The target was an outer membrane protein beta-barrel domain-containing protein from Archangiaceae.

Target sequence: MKRLMQAWVLVPWVAMAQGTAAPEKTTPSETESVRVEDRQRNFGAMLAPAVLPDGGSAVAGWVGAPEVGVSYRQGLSGWELGARARFDYLHLSTTVEAVGRWPVWSEGAWAVAPELGLGVTANPGSRYFDALNLRGWFLRVDPALVATWRVVETVAALGTVEVPYDIGLSPGGTWRVKPLAGVGAEIYIGEDLTLSLLGQLGADVFKEVRGVTQSRLGYGARLGLGVRLF

Starting minibinder: DDDYYYFPFFSPKKRKILREMTDLLKSSFLKIDPKDLIKAIKKQGIITVAFTFSALAVIFLGDDDDDDLEKIYSLFKSIVKAVLDDD

Computed backbone of the complex, before any changes:
């Protein structure tokens, strides 16, 4: 079990090295079907629900407000598993997550995939840039839903709903939930490079130890690049 | 239709630089030793961050009329080389 989990974390790099160093022969009749599947799957985006092929992988990075981050995704049979790290520079908090994504529906130009992130947030409680901040170690649970509409061959529109929960571990009794709805776009610059944009609005609801529950406008904006490794 | 890195906002020079940067990222990942998992993840992370800032600078901040694009590429290449040489 641990060996299989460890192998899956490393599989993209090993598979990519083998694929590059020893390209496999293709059958003559697969050229048309491979081309069609490549058009449907040819991006390294962090946001769109299109599924990487089994054994495929992508890395991505983004900047924006209030977060910057990086992510990695591995295609598995019918779903994706990945990891991401985010840094909220207004609060100096860091979140590291494992992320699963399941493409439950696609038809024509539309696709929908639920997503679940599980991880840890570490927040030192900085108030240099925002007087309203939490301090501590948190369990992160981040359910999301991503929908796309392929407007043209090179551009997809995005709709998202994301509800990240931070549940206080040390100290206990703190929590944050930040339900966000978003719209955005992905631009498929080539077979292996994607530019992504996302804007999100919603609520930011949180409680400190021994404090009262507070709420304010929640927001997010991302400008990102994804690279499909294979 | 003849260049996958073409988009209305990208000049031929930007497309060339972005292609080279993307290829460098992909080839650099092949050179990372996967046996030390933690070190490999750190190297991959650093290169991904460097790529993200550099490529976004090419897309949004670069100017075709001077050497800024080549300087950005040179910086990214130097970071990749430094990361790969660190054992």
């Amino acid at each position: 079990m641990k060996r299989l989990m460890q192998a899956w974390v490393l599989v993209p790099w090993v598979a990519m090295a083998q694929g590059t160093a020893a390209p496999e022969k293709t059958t003559p009749s697969e050229t048309e079907s491979v081309r069609v599947e490549d058009r449907q799957r040819n991006f390294g985006a962090m946001l769109a629900p299109a599924v990487l092929p089994d054994g495929g992988s992508a890395v991505a990075g983004w900047v924006g407000a209030p977060e910057v981050g990086v992510s990695y995704r591995q295609g598995l049979s019918g779903w994706e598993l990945g990891a991401r790290a985010r840094f909220d520079y207004l609060h100096l908090s860091t979140t590291v997550e494992a992320v699963g994504r399941w493409p439950v529906w696609s038809e024509g130009a539309w696709a929908v995939a639920p997503e679940l992130g599980l991880g840890v947030t570490a927040n030192p409680g900085s108030r240099y840039f925002d007087a309203l901040n939490l301090r501590g170690w948190f369990l992160r649970v981040d359910p999301a839903l991503v929908a796309t509409w392929r407007v043209v061959e090179t551009v997809a529109a995005l709709g998202t709903v994301e509800v990240p929960y931070d549940i206080g571990l040390s100290p206990g009794g703190t929590w944050r939930v930040k339900p966000l709805a978003g719209v955005g776009a992905e631009i498929y610059i080539g077979e292996d490079l994607t530019l992504s944009l996302l804007g999100q609005l919603g609520a930011d609801v949180f409680k400190e130890v021994r404090g009262v529950t507070q709420s304010r406008l929640g927001y997010g904006a991302r400008l990102g690049l994804g690279v499909r490794l294979f | 239709d003849d260049d996958y890195y073409y988009f209305p906002f990208f000049s031929p020079k930007k497309r060339k630089i972005l292609r080279e940067m993307t290829d460098l990222l992909k080839s650099s990942f092949l050179k990372i030793d996967p046996k030390d998992l933690i070190k490999a993840i750190k190297k991959q992370g650093i290169i991904t961050v460097a790529f993200t800032f550099s490529a976004l600078a090419v897309i949004f901040l670069g100017d075709d009329d001077d050497d800024d694009l080549e300087k950005i590429y040179s910086l990214f290449k130097s970071i990749v080389k430094a990361v790969l040489d660190d054992d």

All structures and binding changes described here were computed predictions, not laboratory measurements.

The first variant, binder leucine 56 to threonine, was predicted to bind far more weakly than the starting design. From helix 2, Leu56 had rested against the target's Val63, Leu223 and Leu225. With threonine, no reliable binding pose emerged, suggesting that a short, polar side chain could not cover this hydrophobic patch.

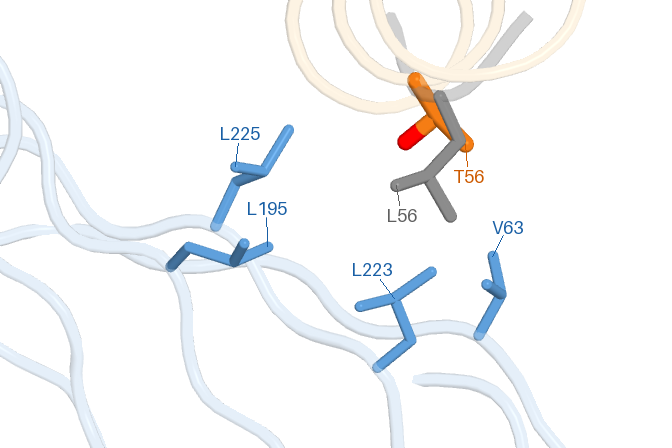
Leucine 56 to threonine, with the old side chain gray, the new one orange, and target Val63, Leu195, Leu223 and Leu225 blue. The close-ups each come from a single predicted structure, whose polar contacts are dashed; the text goes by what most predictions agree on, which may be fewer bonds.

Changing tyrosine 4 to histidine, in the binder's N-terminal loop, basically left predicted binding where it was. Tyr4 had leaned on target Glu191, whereas histidine only grazed target Gly190, and binder Tyr5 lost its hydrogen bond to target Asp192. Neither lost contact seemed essential, and the substitution was not kept.

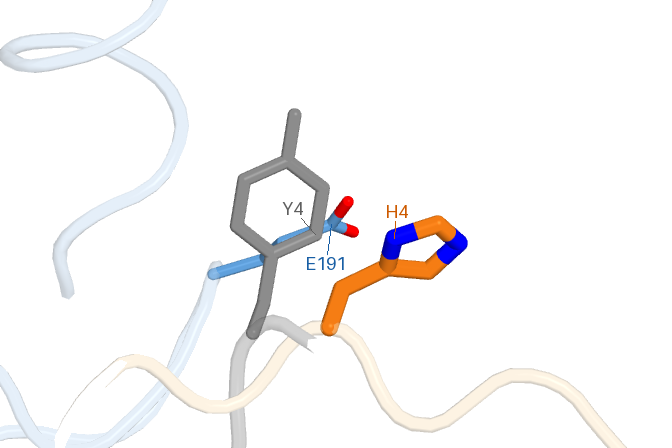
Tyrosine 4 to histidine beside target Glu191, with the old binder overlaid on the new pose.

With phenylalanine 51 to isoleucine, in binder helix 2, the modelled interface became much weaker. The ring had lain against the target's Leu193, Leu225 and Val227, and without it the binder could not be placed with confidence. Isoleucine is also hydrophobic, so the ring's size and shape probably mattered.

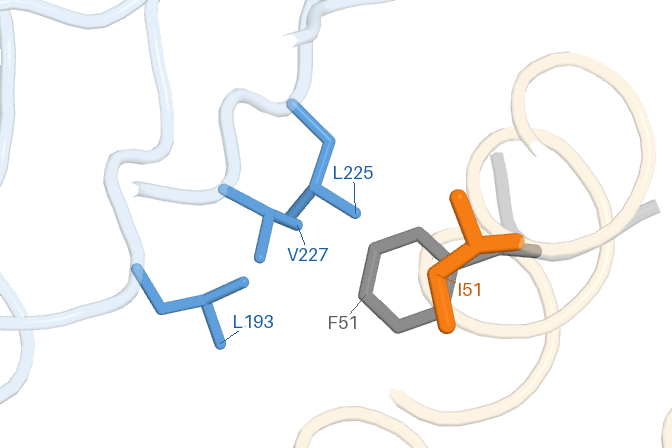
Phenylalanine 51 to isoleucine, with target Leu193, Leu225 and Val227.

The read on binder leucine 56 to alanine was a large predicted loss in affinity. As with threonine, the pose became uncertain. A lone methyl group presumably fell short of the target's Val63, Leu223 and Leu225, which suggested that lost reach could hurt even without added polarity.

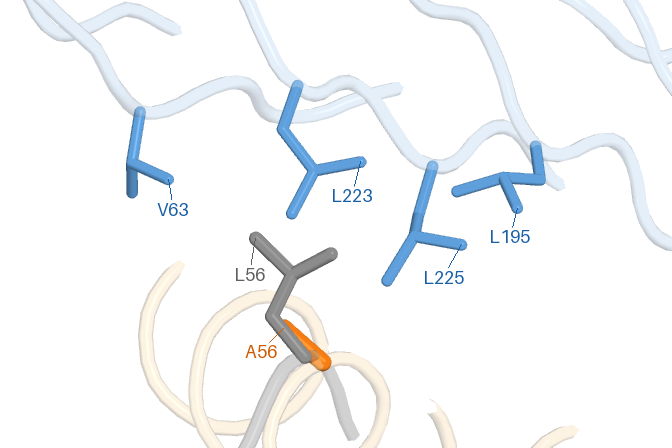
Leucine 56 to alanine, with target Val63, Leu195, Leu223 and Leu225.

With threonine 52 to isoleucine, in helix 2, the binder ranked below the best design so far in predicted binding. Isoleucine kept threonine's contact with target Gly61 and reached target Leu225, but the binder shifted. Its N-terminal loop gained contacts with target Ile189 and Gly190, while binder Tyr5 let go of target Asp192 and Leu193, and binder Thr22 left target Val227. The extra bulk may have disturbed a close fit over the glycine.

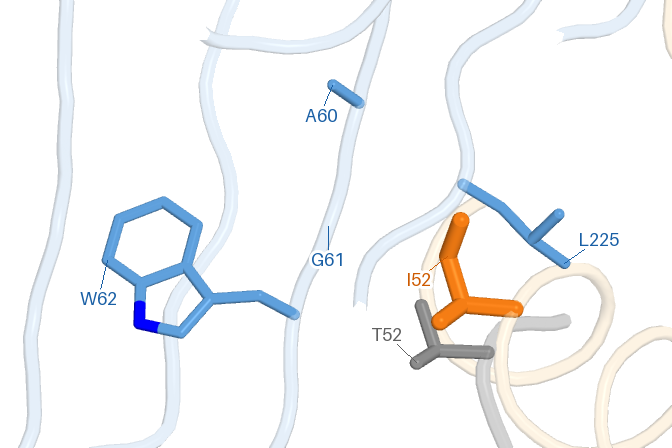
Threonine 52 to isoleucine, with target Ala60, Gly61, Trp62 and Leu225.

The alanine 55 to lysine variant was expected to bind far more weakly than the best design so far. Ala55, on binder helix 2, had only brushed target Leu225. Lysine left no dependable pose, plausibly because a long, charged side chain did not suit this nonpolar surface.

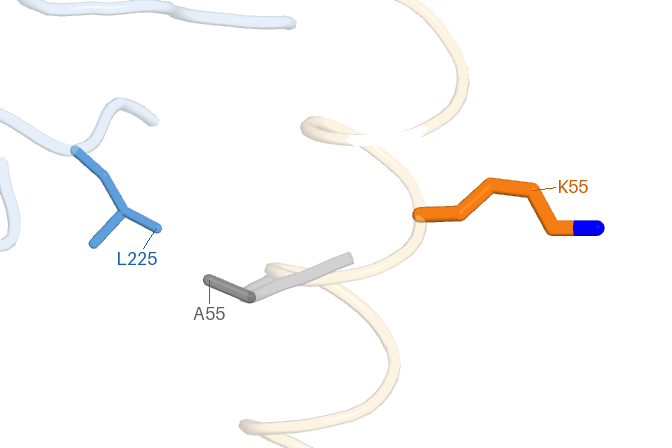
Alanine 55 to lysine, overlaid on the earlier pose beside target Leu225.

Changing binder leucine 56 to phenylalanine pushed predicted binding downward, though less than threonine or alanine had. The ring retained leucine's partners and added target Leu195 and Gly224, but the pose moved and binder Phe51 lost touch with target Leu225. Leucine appeared to be the best size of those tried, filling the site without displacing its neighbors.

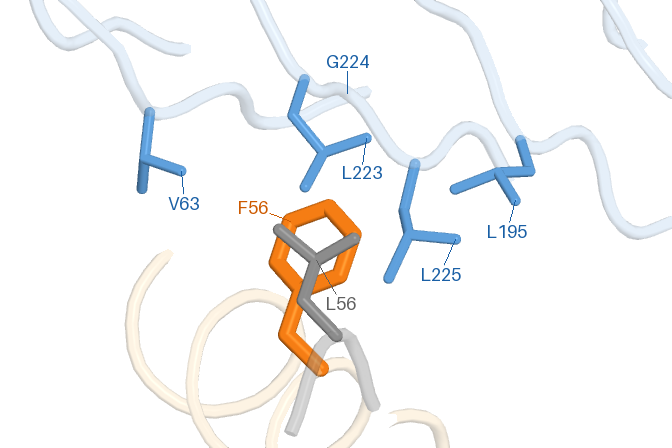
Leucine 56 to phenylalanine, with target Val63, Leu195, Leu223, Gly224 and Leu225.

With aspartate 66 to glutamate, in binder helix 3, the modelled interface became stronger. Neither acidic side chain made a lasting contact with the target. The pose shifted and binder Tyr5 came away from target Leu193, so the contacts did not explain the gain. This variant became the best design so far.

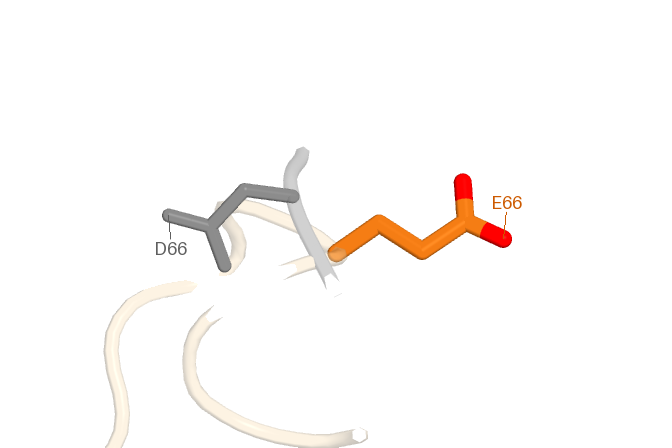
Aspartate 66 to glutamate, with no target residue near enough to draw.

Threonine 48 to tryptophan, in binder helix 2, read as a large loss in predicted affinity. Threonine had sat against target Val70, while tryptophan instead spread over target Val59, Ala60, Gly61, Leu225 and Val227. The binder moved, bringing its Leu18 onto target Leu193. Despite its wider reach, the bulky ring probably forced the helix into a poorer position.

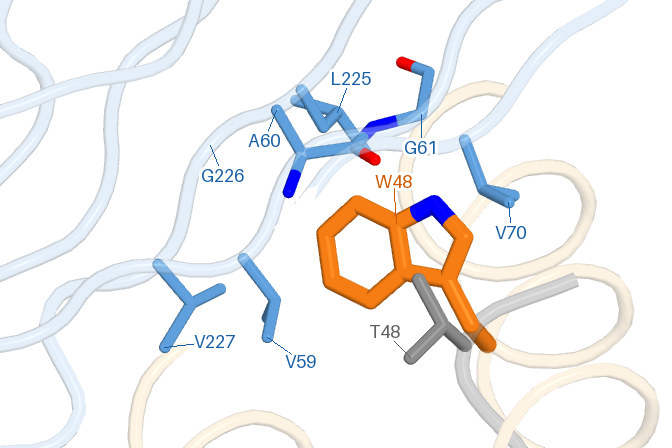
Threonine 48 to tryptophan, with target Val59, Ala60, Gly61, Val70, Leu225, Gly226 and Val227.

With tyrosine 5 to threonine, proline 34 to lysine and isoleucine 41 to alanine together, the binder ranked above the best design so far in predicted binding. In the binder's loops, Thr5 gave up tyrosine's contact with target Gly190, and Lys34 reached target Ala17. On helix 2, Ala41 met target Trp13. Neither Pro34 nor Ile41 had touched the target steadily. In the shifted pose, binder Tyr4 settled on target Ile189 and Leu193 and hydrogen-bonded to target Asp192. That anchoring may have helped, but no single substitution could be credited. All three were carried forward.

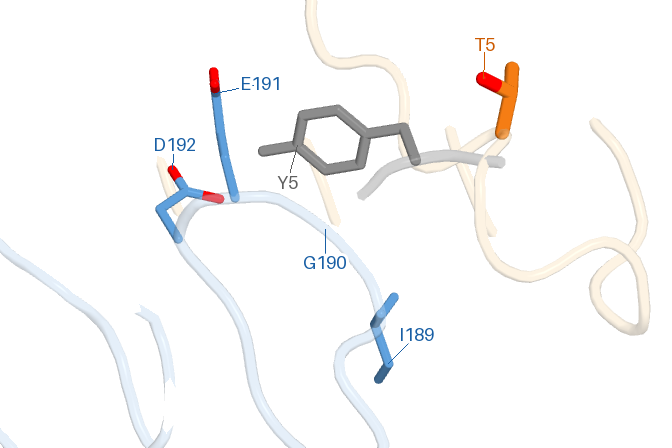
Tyrosine 5 to threonine, with target Ile189, Gly190, Glu191 and Asp192.

The variant combining binder tyrosine 4 to alanine, phenylalanine 10 to arginine and threonine 22 to valine was predicted to bind far more weakly. Tyr4 had engaged target Ile189, Gly190, Asp192 and Leu193, the loop residue Phe10 had touched target Ile189, and Thr22 on helix 1 had met target Val227. No convincing pose remained. Stripping aromatic rings from a largely nonpolar patch was a plausible cause, although the effects could not be separated.

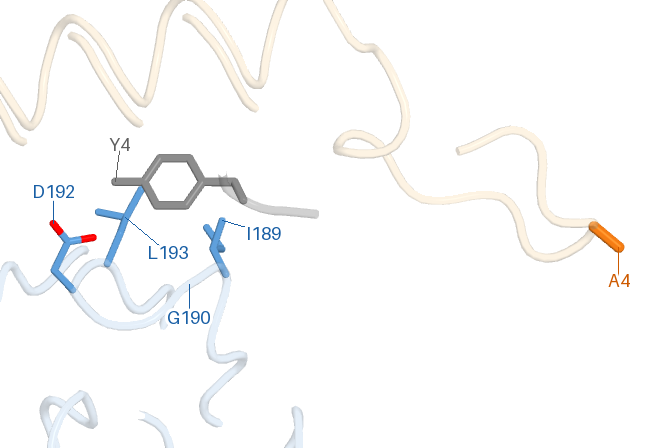
Tyrosine 4 to alanine, overlaid on the earlier pose with target Ile189, Gly190, Asp192 and Leu193.

Changing phenylalanine 7 to valine, in the binder's N-terminal loop, pushed predicted binding upward. Phenylalanine had spanned target Ile187 and Ile189, while valine touched only Ile189. A compact hydrophobic side chain may have let the loop sit more comfortably, though no new contact accounted for the gain. The substitution was kept.

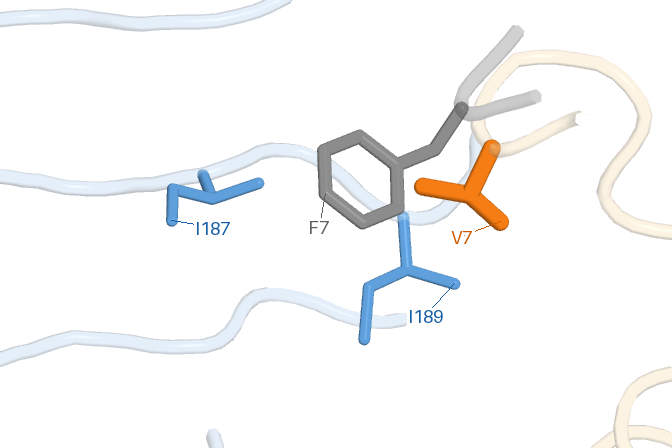
Phenylalanine 7 to valine, with target Ile187 and Ile189.

Under the binder substitutions leucine 18 to isoleucine, alanine 40 to glutamate and alanine 41 to valine, the modelled interface became much weaker. Leu18 on helix 1 had skimmed target Leu193. On helix 2, Ala41 by then only grazed target Val9, and Ala40 had no stable partner. Such light contacts hardly explained why the pose became unreliable, though beta-branched isoleucine and valine generally suit helices less well than leucine and alanine.

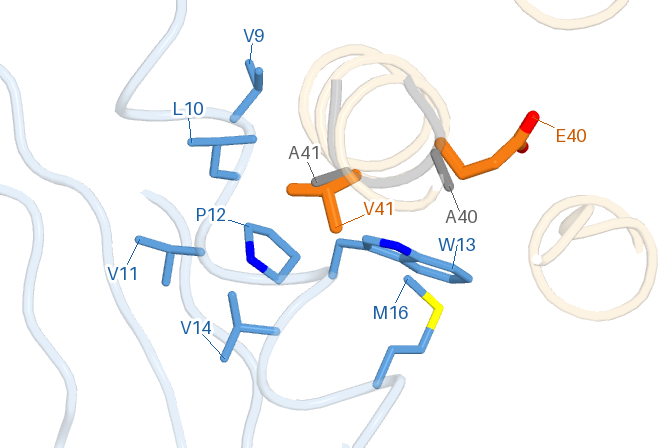
Alanine 41 to valine and alanine 40 to glutamate, overlaid on the earlier pose with target Val9 through Val14 and Met16.

The read on leucine 30 to tyrosine, in binder helix 1, was no real difference in predicted affinity. Both side chains lay against target Phe230, which seemed to accept an aliphatic or an aromatic partner. Leucine was retained.

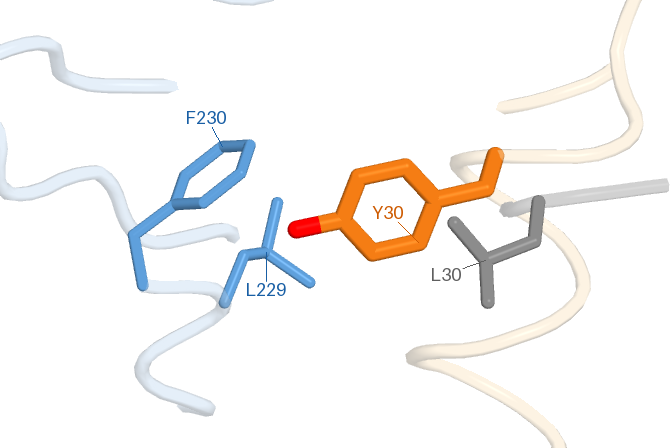
Leucine 30 to tyrosine, with target Leu229 and Phe230.

With isoleucine 59 to tyrosine, in helix 2, the binder ranked far below the best design so far in predicted binding. Isoleucine had nestled against target Leu225, and the variant had no trustworthy pose. Tyrosine was perhaps too long, or its hydroxyl too polar, for that spot.

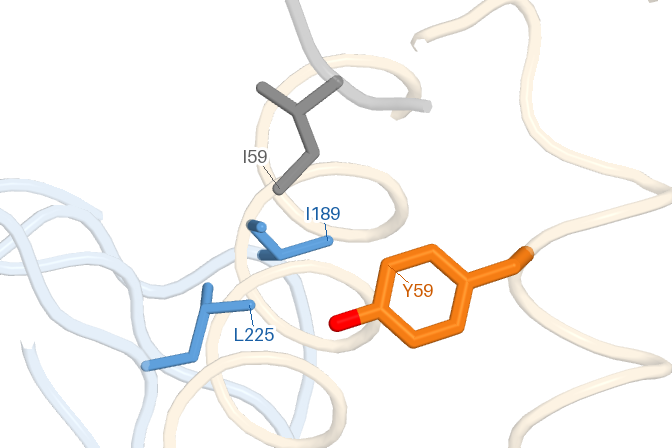
Isoleucine 59 to tyrosine, overlaid on the earlier pose with target Ile189 and Leu225.

The variant with binder lysine 26 to methionine, aspartate 36 to arginine and alanine 41 to arginine was expected to bind far more weakly. Lys26 on helix 1 had formed a salt bridge with target Asp192 while lying along target Val227 and Leu229. The loop residue Asp36 had no steady target contact, and Ala41 had lightly touched target Val9. The binder could no longer be confidently positioned. Losing the salt bridge or crowding position 41 could have been responsible, but neither was tested alone.

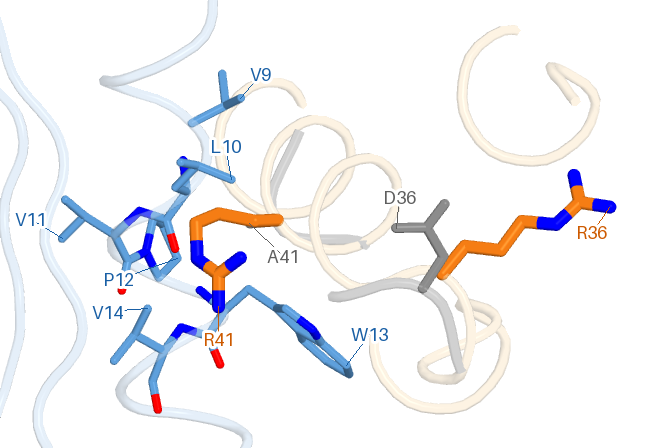
Alanine 41 to arginine and aspartate 36 to arginine, overlaid on the earlier pose with target Val9 through Val14.

Changing binder leucine 18 to glycine pushed predicted binding sharply downward. Leucine had made only glancing contact with target Leu193, yet no clear pose survived its removal. Glycine, flexible and lacking a side chain, may have destabilized helix 1 or the binder's own core.

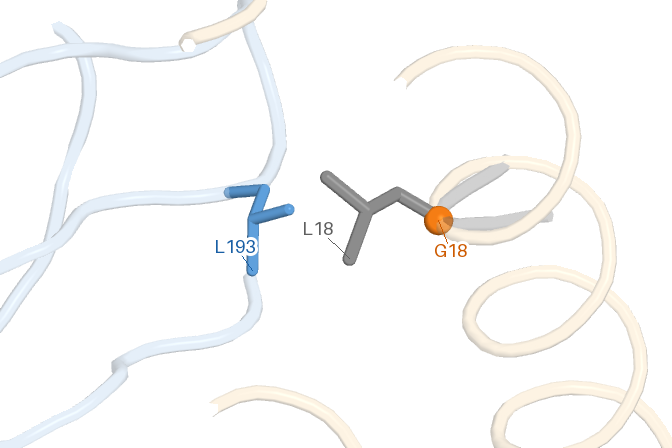
Leucine 18 to glycine, overlaid on the earlier pose beside target Leu193.

The best design overall combined tyrosine 5 to threonine, phenylalanine 7 to valine, proline 34 to lysine, isoleucine 41 to alanine and aspartate 66 to glutamate. It was predicted to bind far better than the starting design, with a confidently modelled interface.

Final design: DDDYTYVPFFSPKKRKILREMTDLLKSSFLKIDKKDLIKAAKKQGIITVAFTFSALAVIFLGDDDEDDLEKIYSLFKSIVKAVLDDD

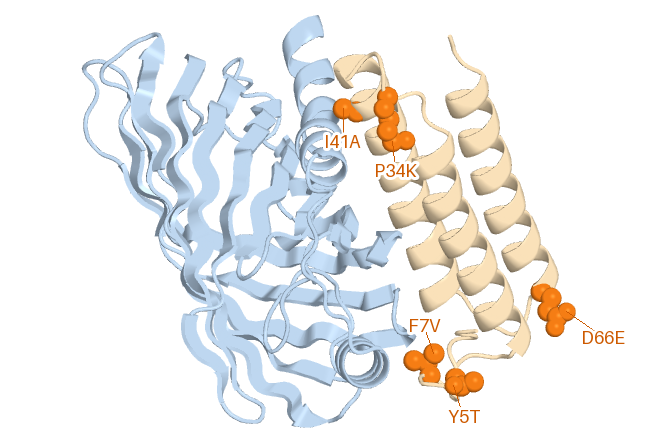
The final complex, with the target pale blue, the binder pale orange and side chains that differ from the start as orange spheres.

The predictions favored a binder whose helix 2 laid closely fitted hydrophobic side chains across the target's strands. That meant an aromatic Phe51 against target Leu193, Leu225 and Val227, a medium-sized Leu56 against target Leu223 and Leu225, and an aliphatic Ile59 against target Leu225. Small residues were preferred at binder positions 48, 52 and 55. Binder Phe53 and Phe60 extended this face but were never varied.

Around that core, the favored design placed its Tyr4 on target Ile189, Gly190 and Leu193, with a hydrogen bond to target Asp192, and its compact Val7 on target Ile189. Binder Arg19 and Lys26 formed salt bridges with target Asp192, though their individual worth was not established. Binder position 30 accepted leucine or tyrosine against target Phe230.

Within the binder, the predictions disfavored shrinking Phe51 or Leu56, adding bulk at positions 48, 52, 56 or 59, and placing lysine at 55 or glycine at 18. On helix 2, they favored side chains that fitted the existing pose over larger ones that touched more of the target.